# Designing a nanobody against a Thiofilum TlpA family protein

The target was a TlpA family protein disulfide reductase from Thiofilum.

Target sequence: MIFLKHALYTLLLSLSLLSVALPSHAMTTMAGKPVKMEQLVGKGRWTAIEIWASTCSICRQTIHHLIEIDQRLPTIDVFGISIDDQAGKAEAQRFIQQHKMRFPNFLSNAAEVDAYLVKHADETFLGTPTLLLFSPQGKLVAVQPGPVTATELKDFIKTL

Starting nanobody, numbered sequentially along the chain: QVQLVESGGGLVQAGGSLRLSCAASGLISSIRAVGWFRQAPGKEREFVAAIYRGGATSYADSVKGRFTISRDNSKNTQYLQMNSLKPEDTAVYYCAASSRAFVPRPSDFAYWGQGTQVTVSS

Here is the predicted structure of the unmutated complex.
Amino acid sequence: MIFLKHALYTLLLSLSLLSVALPSHAMTTMAGKPVKMEQLVGKGRWTAIEIWASTCSICRQTIHHLIEIDQRLPTIDVFGISIDDQAGKAEAQRFIQQHKMRFPNFLSNAAEVDAYLVKHADETFLGTPTLLLFSPQGKLVAVQPGPVTATELKDFIKTL
Amino acid sequence: QVQLVESGGGLVQAGGSLRLSCAASGLISSIRAVGWFRQAPGKEREFVAAIYRGGATSYADSVKGRFTISRDNSKNTQYLQMNSLKPEDTAVYYCAASSRAFVPRPSDFAYWGQGTQVTVSS
Repeated sequence: MIFLKHALYTLLLSLSLLSVALPSHAMTTMAGKPVKMEQLVGKGRWTAIEIWASTCSICRQTIHHLIEIDQRLPTIDVFGISIDDQAGKAEAQRFIQQHKMRFPNFLSNAAEVDAYLVKHADETFLGTPTLLLFSPQGKLVAVQPGPVTATELKDFIKTL
Repeated sequence: QVQLVESGGGLVQAGGSLRLSCAASGLISSIRAVGWFRQAPGKEREFVAAIYRGGATSYADSVKGRFTISRDNSKNTQYLQMNSLKPEDTAVYYCAASSRAFVPRPSDFAYWGQGTQVTVSS
């Protein structure tokens, strides 16, 4: 009698765990496919990644700088990472369309971005916008809170 | 507020070496770049070397292969090792710091030391 009740309880628990086993990824494509930072960088080119949010007024005012980097610096790969999370995906997609951001953009959240920066740069995430610069080998060489112009980025790379 | 204090300057014969130090104090957690500039008599201040928070370094062409910038985070101090010195390296050397990661020009640095003289005799 006791073993049958425990077996039924353990079966229900295992079914419950299976039914709750959702894919849990901090960064995804807009279609929901998991993506890791290592898949975006280290491919023989400099990579600039801007962390932004649809609710960020400074991002709205300054995103044209990132678009200019993408258009004027053809040797640099450009990506965006929205911290709107899955709940804010529709707002992030509207922001991308409104500003004609033709480079790839991904969804994440502030906690995941912070964990990445603590691990790889020994600093906390200070807010949006933040530009990350990766070397052709995929090393994170700079973290810059605030907007970055195409001229600033070009000149910095020339000094390295 | 960030304060920078240089040391290690002096007189050295051509071909010799010096090591400059720059000790930082104050609100140093905000610093994303530390570097060295130099100013020879009658010339404009020029970039020498920088080290960035992420560990990347950059050098002026005139010093590549001879100068090495490094840092000791436990002492909040950065160093410029200067080897194979030439009379043309004679200048006042300034330590500088910035809260920006992308800083190719003197105008991008907000904090400066008082300078230390380096004189290279022929």

Nothing here was measured; all structures and binding effects are computational predictions.

Trial 1. A101V+F102Y changed the binder's CDR3 loop, where A101's backbone hydrogen-bonded to target Q144 and F102 nestled among target L131, L133, A142, Q144, V148, L153 and F156. The predicted effect was a reduction in binding relative to the parent sequence, meaning the best design so far. The variant could not be placed reliably on the target. A tyrosine hydroxyl may suit that greasy pocket poorly, though the valine could also have been responsible.

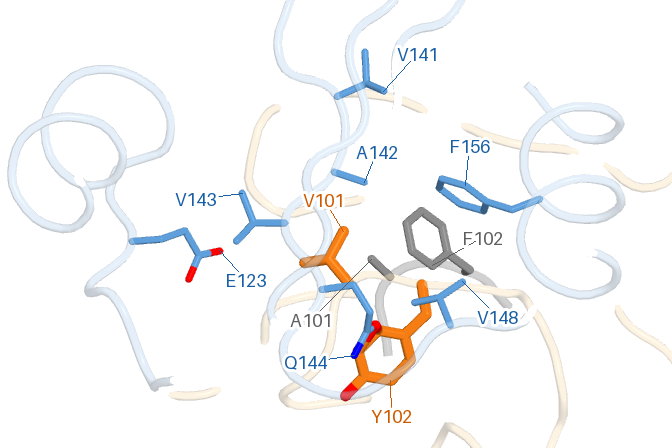
A101V+F102Y near target A142, Q144 and F156, with old side chains in gray, new ones in orange and target residues in blue. In every panel, a dashed line is a polar contact in that particular model; the text counts only contacts that most of the models share.

Trial 2. R32I replaced a CDR1 arginine that formed a salt bridge with target E123, hydrogen-bonded to the backbone of V143 and lay against P145. Predicted binding went sharply downward. No dependable binding pose emerged, probably because isoleucine can supply neither the charge nor the hydrogen bond.

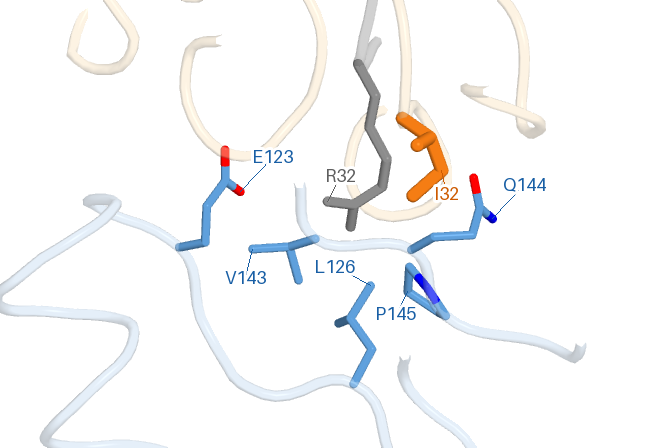
R32I beside target E123, V143 and P145.

Trial 3. P104S removed a CDR3 proline that rested on D155, in a target helix. Once it was made, the modelled interaction was stronger, and the variant became the parent sequence. The serine only grazed target D155 and T159, so its contacts did not explain the gain. Losing proline's rigid ring may have let the loop settle better.

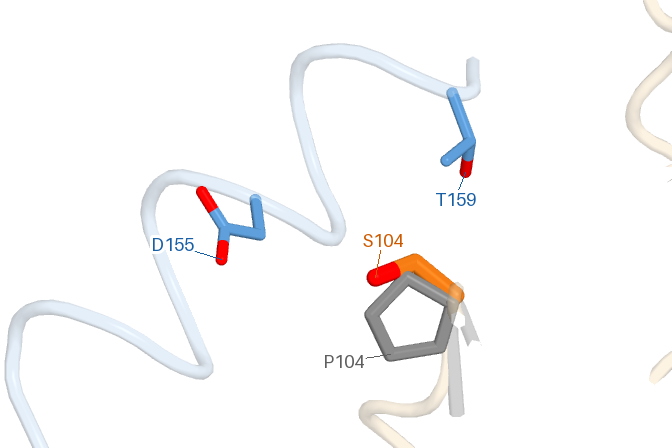
P104S next to target D155 and T159.

Trial 4. R100G+F102L altered the pocket phenylalanine and a CDR3 arginine that leaned on target Q144, hydrogen-bonded to the P147 backbone and paired with E152. Predicted binding trailed that of the parent sequence. Glycine hardly reached Q144, while leucine gained a backbone hydrogen bond to it but fell short of target L131, L133 and L153. Binder R32 also lost its bond to target V143, and binder R105 its salt bridge with target D155. Either substitution could have contributed.

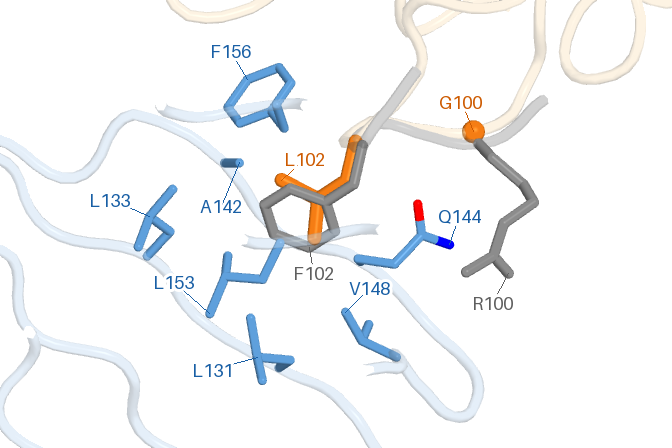
R100G+F102L among target L131, L133, Q144, L153 and F156.

Trial 5. R100G alone removed the same arginine, which had engaged target Q144, P147 and E152. It was expected to weaken the complex greatly. Binder R53 and A101 gained packing against target E123 and Q144, respectively, but this apparently could not replace the lost salt bridge and hydrogen bond. The contacts did not reveal why the drop was milder with F102L present.

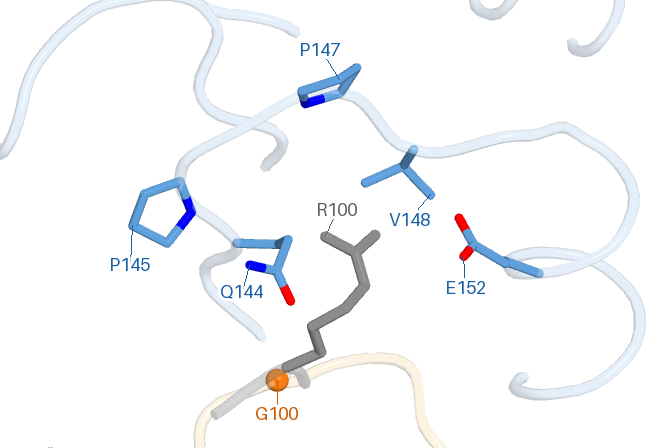
R100G near target Q144, P147 and E152.

Trial 6. G54L+R100G combined that arginine's removal with a change in CDR2, where G54 had only brushed target V141. Against the parent sequence, the prediction came out better, and both substitutions were carried forward. Leucine spread across target A121, L140, V141 and A142, and binder A101 packed against target Q144. Since R100G alone had been harmful, the credit went to G54L, which probably buried a hydrophobic patch that glycine had left uncovered.

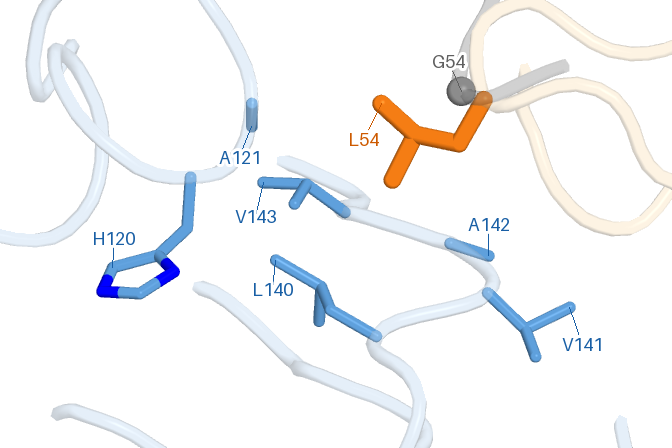
G54L against target A121, L140, V141 and A142.

Trial 7. L54N+S58H swapped that leucine, seated on the patch around target V141, and a CDR2 serine that touched target T159 and L160. The effect on predicted binding was a large reduction, and the complex had no trustworthy pose. Polar asparagine would be a poor cover for the patch, and histidine may have crowded its neighbors, but the two effects could not be separated.

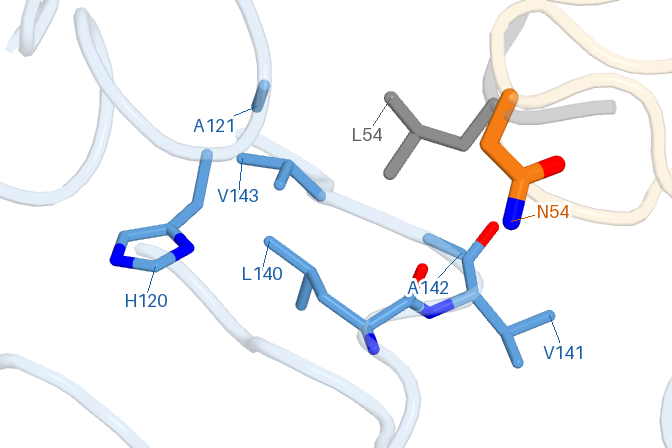
L54N near target A121, L140 and V141, with the variant laid onto the earlier design's pose.

Trial 8. Y52S shortened a CDR2 tyrosine that lay against target F156. Computed binding fell steeply. Serine found a hydrogen bond to the target's V141 backbone but left F156, and binder A101 lost its packing on target Q144. One polar bond seemed a poor trade for contact between aromatic rings.

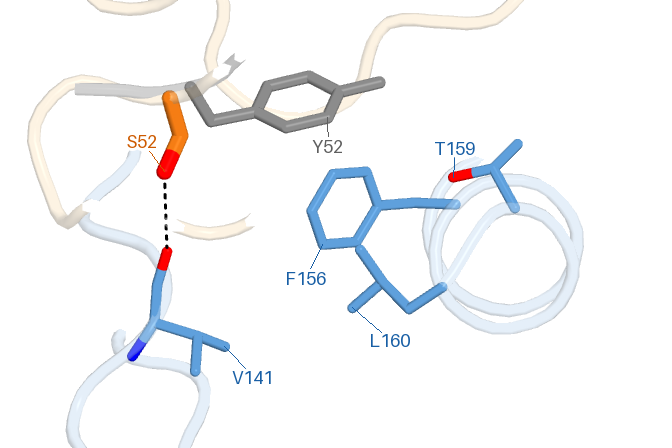
Y52S near target V141 and F156.

Trial 9. L54R put a charged side chain where leucine had covered target A121, L140, V141 and A142. With it, the predicted interaction was weakened. Arginine still lay along A121, L140 and V141 and hydrogen-bonded to the backbones of target H120, A121 and L140, but it gave up A142. Those bonds perhaps failed to repay the cost of drawing a charge out of water.

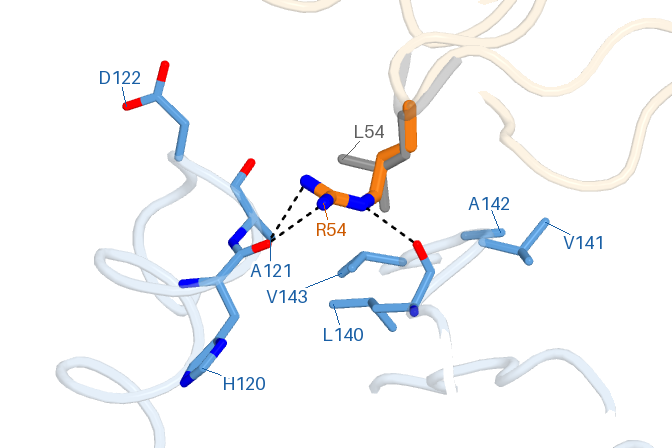
L54R beside target H120, A121, L140 and V141.

Trial 10. T57I+F102W changed a CDR2 threonine that skimmed target L160 and the phenylalanine in the pocket beside target L153 and F156. Modelled binding lagged far behind that of the parent sequence. Isoleucine still only skimmed L160, while tryptophan kept the pocket contacts and added a hydrogen bond to target Q144. The contacts did not explain the loss; the larger ring may have strained the fit, but T57I could not be ruled out.

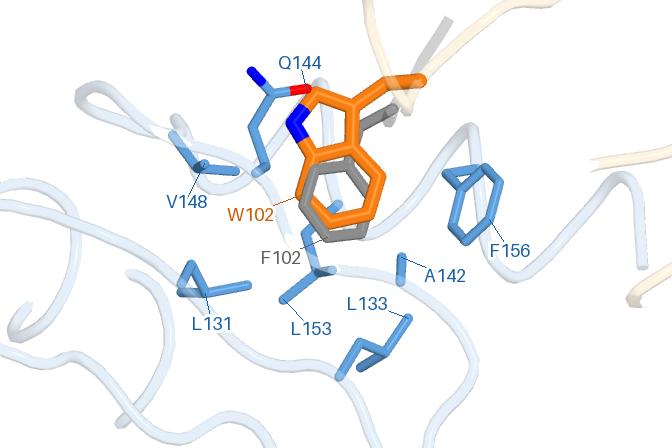
F102W among target L131, L133, Q144, L153 and F156.

Trial 11. R32L+L54V replaced the arginine paired with target E123 and the leucine on the target's V141 patch. The pair was expected to weaken the complex severely, and no convincing pose was found. As with R32I, losing the arginine's polar bonds may have been enough, though the shorter valine might also have covered less of the patch.

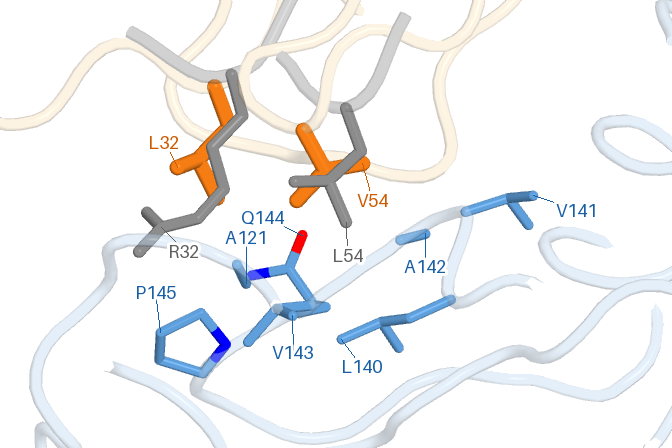
R32L+L54V near target L140, V141, V143 and P145.

Trial 12. F102S+R105N exchanged the ring in the target's hydrophobic pocket and a CDR3 arginine that had no stable target contact in this parent sequence. The prediction came out far worse, with the binder's placement uncertain. A small, polar serine would leave the pocket largely empty, making it the likelier cause, although it was not tested alone.

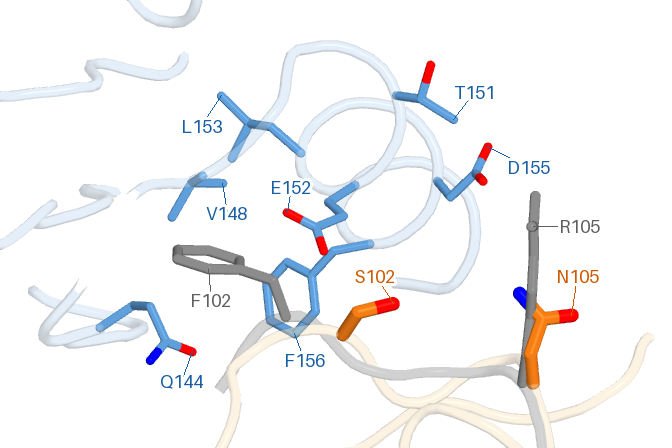
F102S+R105N near target L153, D155 and F156, with the variant laid onto the earlier design's pose.

Trial 13. F102I+V103T changed the pocket phenylalanine and its CDR3 neighbor, which lightly touched target F156. The predicted effect was a large reduction in binding. Threonine remained marginal, and isoleucine gained a backbone hydrogen bond to target Q144 but missed L131, L133 and V148. New polar links appeared from binder R53, Y59 and K64 to target D122, T159 and K158, respectively. These apparently did not compensate for an underfilled pocket, though V103T may have shared in the loss.

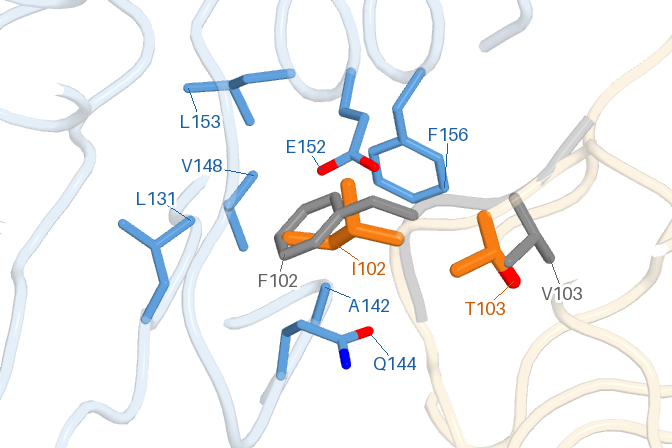
F102I+V103T near target L131, V148, L153 and F156.

Trial 14. V103P+R105K replaced the valine at the edge of target F156 and the arginine that lacked a regular partner. Predicted binding moved in neither direction, and the parent sequence stayed. Proline barely met F156, lysine formed a salt bridge with target D155, and binder Y52 and S104 gained contact with target L160 and D155, respectively. Exposed salt bridges often add little because water competes for the charges, which may have applied here.

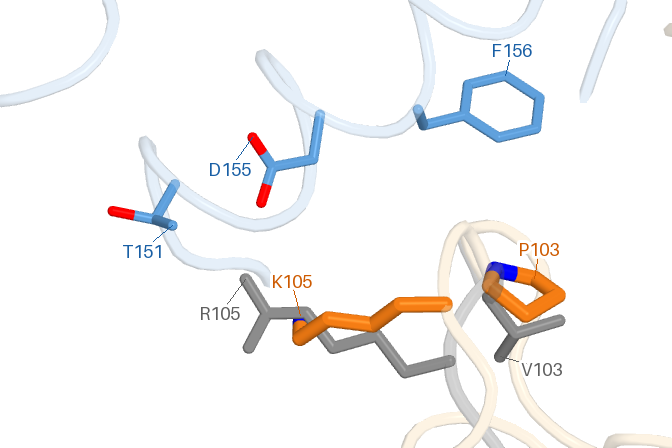
V103P+R105K beside target D155 and F156.

Trial 15. V34M+S58A changed a CDR1 valine with no lasting target contact and the serine against target T159 and L160. Once both were made, the computed interaction was strengthened, and this became the parent sequence. Alanine kept the serine's contacts, while methionine stayed off the target. Binder S104 and framework residue F47 now pressed on target T159, and binder Y52 reached target L160. Dropping a hydroxyl may have allowed a closer fit, or methionine may have adjusted the loops from within.

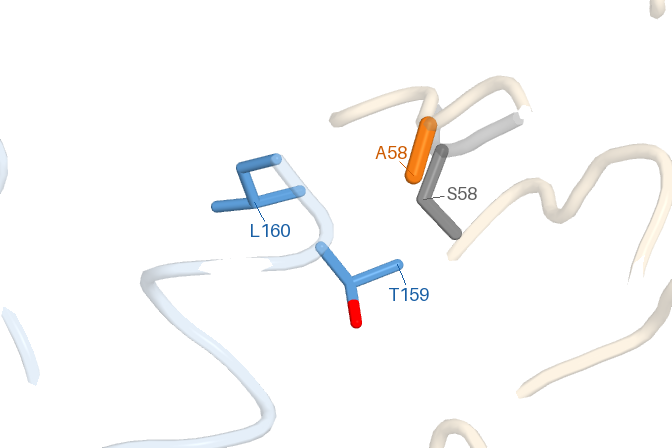
S58A against target T159 and L160.

Trial 16. A58N+F102T substituted the alanine on target T159 and L160 and the phenylalanine in the hydrophobic pocket. Predicted binding fell far short of the parent sequence's, and no reliable complex was obtained. Threonine was probably too small and polar for the pocket, and asparagine may have fitted poorly where alanine had sat.

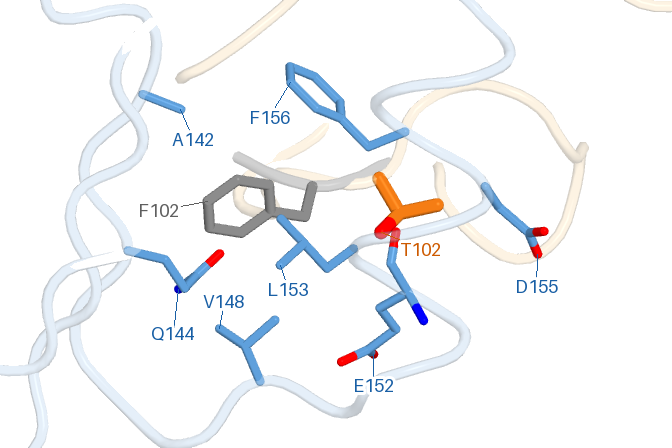
F102T near target A142, V148, L153 and F156, with the variant laid onto the earlier design's pose.

Trial 17. Y52M+A56W replaced the tyrosine on target F156 and L160 and a CDR2 alanine just within reach of target V141 and L160. The pair was expected to weaken the complex substantially. Methionine kept F156 but lost L160, while tryptophan reached target W46, S135, V141 and L160. Binder F47, A58 and A101 lost their packing on target T159, L160 and Q144, respectively. The bulky tryptophan may have displaced the binder, or the tyrosine ring may have been missed.

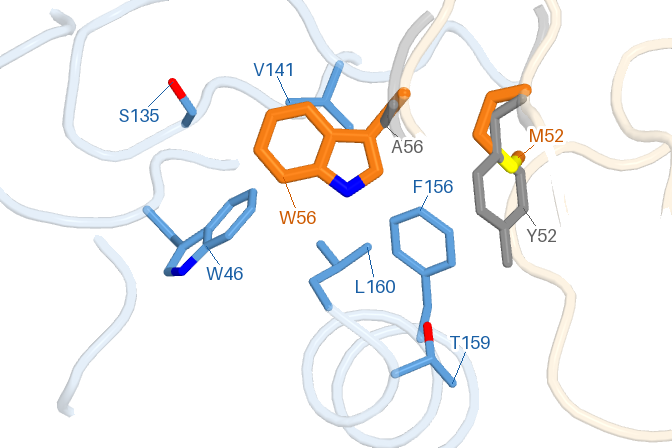
Y52M+A56W near target W46, V141, F156 and L160.

The best design overall came from trial 15 and carried V34M+G54L+S58A+R100G+P104S. It was predicted to bind far better than the starting nanobody, with a confidently modelled interface.

Final sequence: QVQLVESGGGLVQAGGSLRLSCAASGLISSIRAMGWFRQAPGKEREFVAAIYRLGATAYADSVKGRFTISRDNSKNTQYLQMNSLKPEDTAVYYCAASSGAFVSRPSDFAYWGQGTQVTVSS

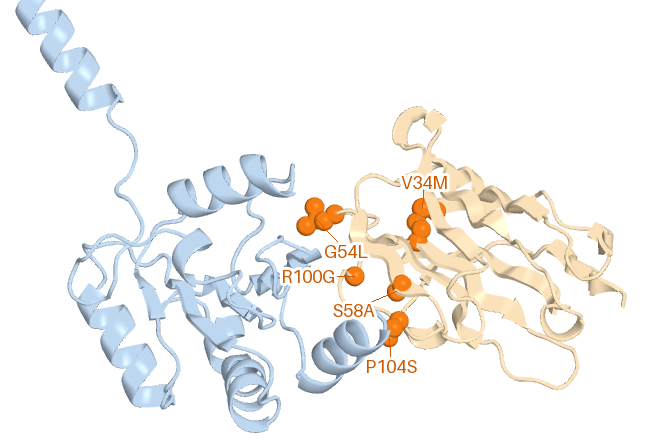
The final complex, with the target in pale blue, the binder in pale orange and side chains that differ from the start as orange spheres.

The predictions favor a binder that covers the target's hydrophobic surfaces with well-sized side chains. They favor phenylalanine at binder position 102, in the pocket lined by target L131, L133, V148, L153 and F156. Every variant that replaced it fared worse, although each also carried another substitution. They also favor leucine at binder position 54 on the patch around target V141, tyrosine at 52 against target F156 and L160, and a small residue at 58 beside target T159.

Among polar contacts, the predictions favor binder R32 holding target E123 and the V143 backbone, with binder A101's backbone bonded to target Q144. Serine was preferred to proline at binder position 104, while positions 103 and 105 tolerated a joint change. Glycine at binder position 100 came along with L54 and was harmful alone, so it should not be copied as an improvement.

The changes to avoid, by these predictions, are hydrophobic replacements for binder R32, polar or charged residues at 54, loss of the ring at 52, and resizing the side chain at 102. Extra hydrogen bonds did not rescue variants that gave up hydrophobic packing.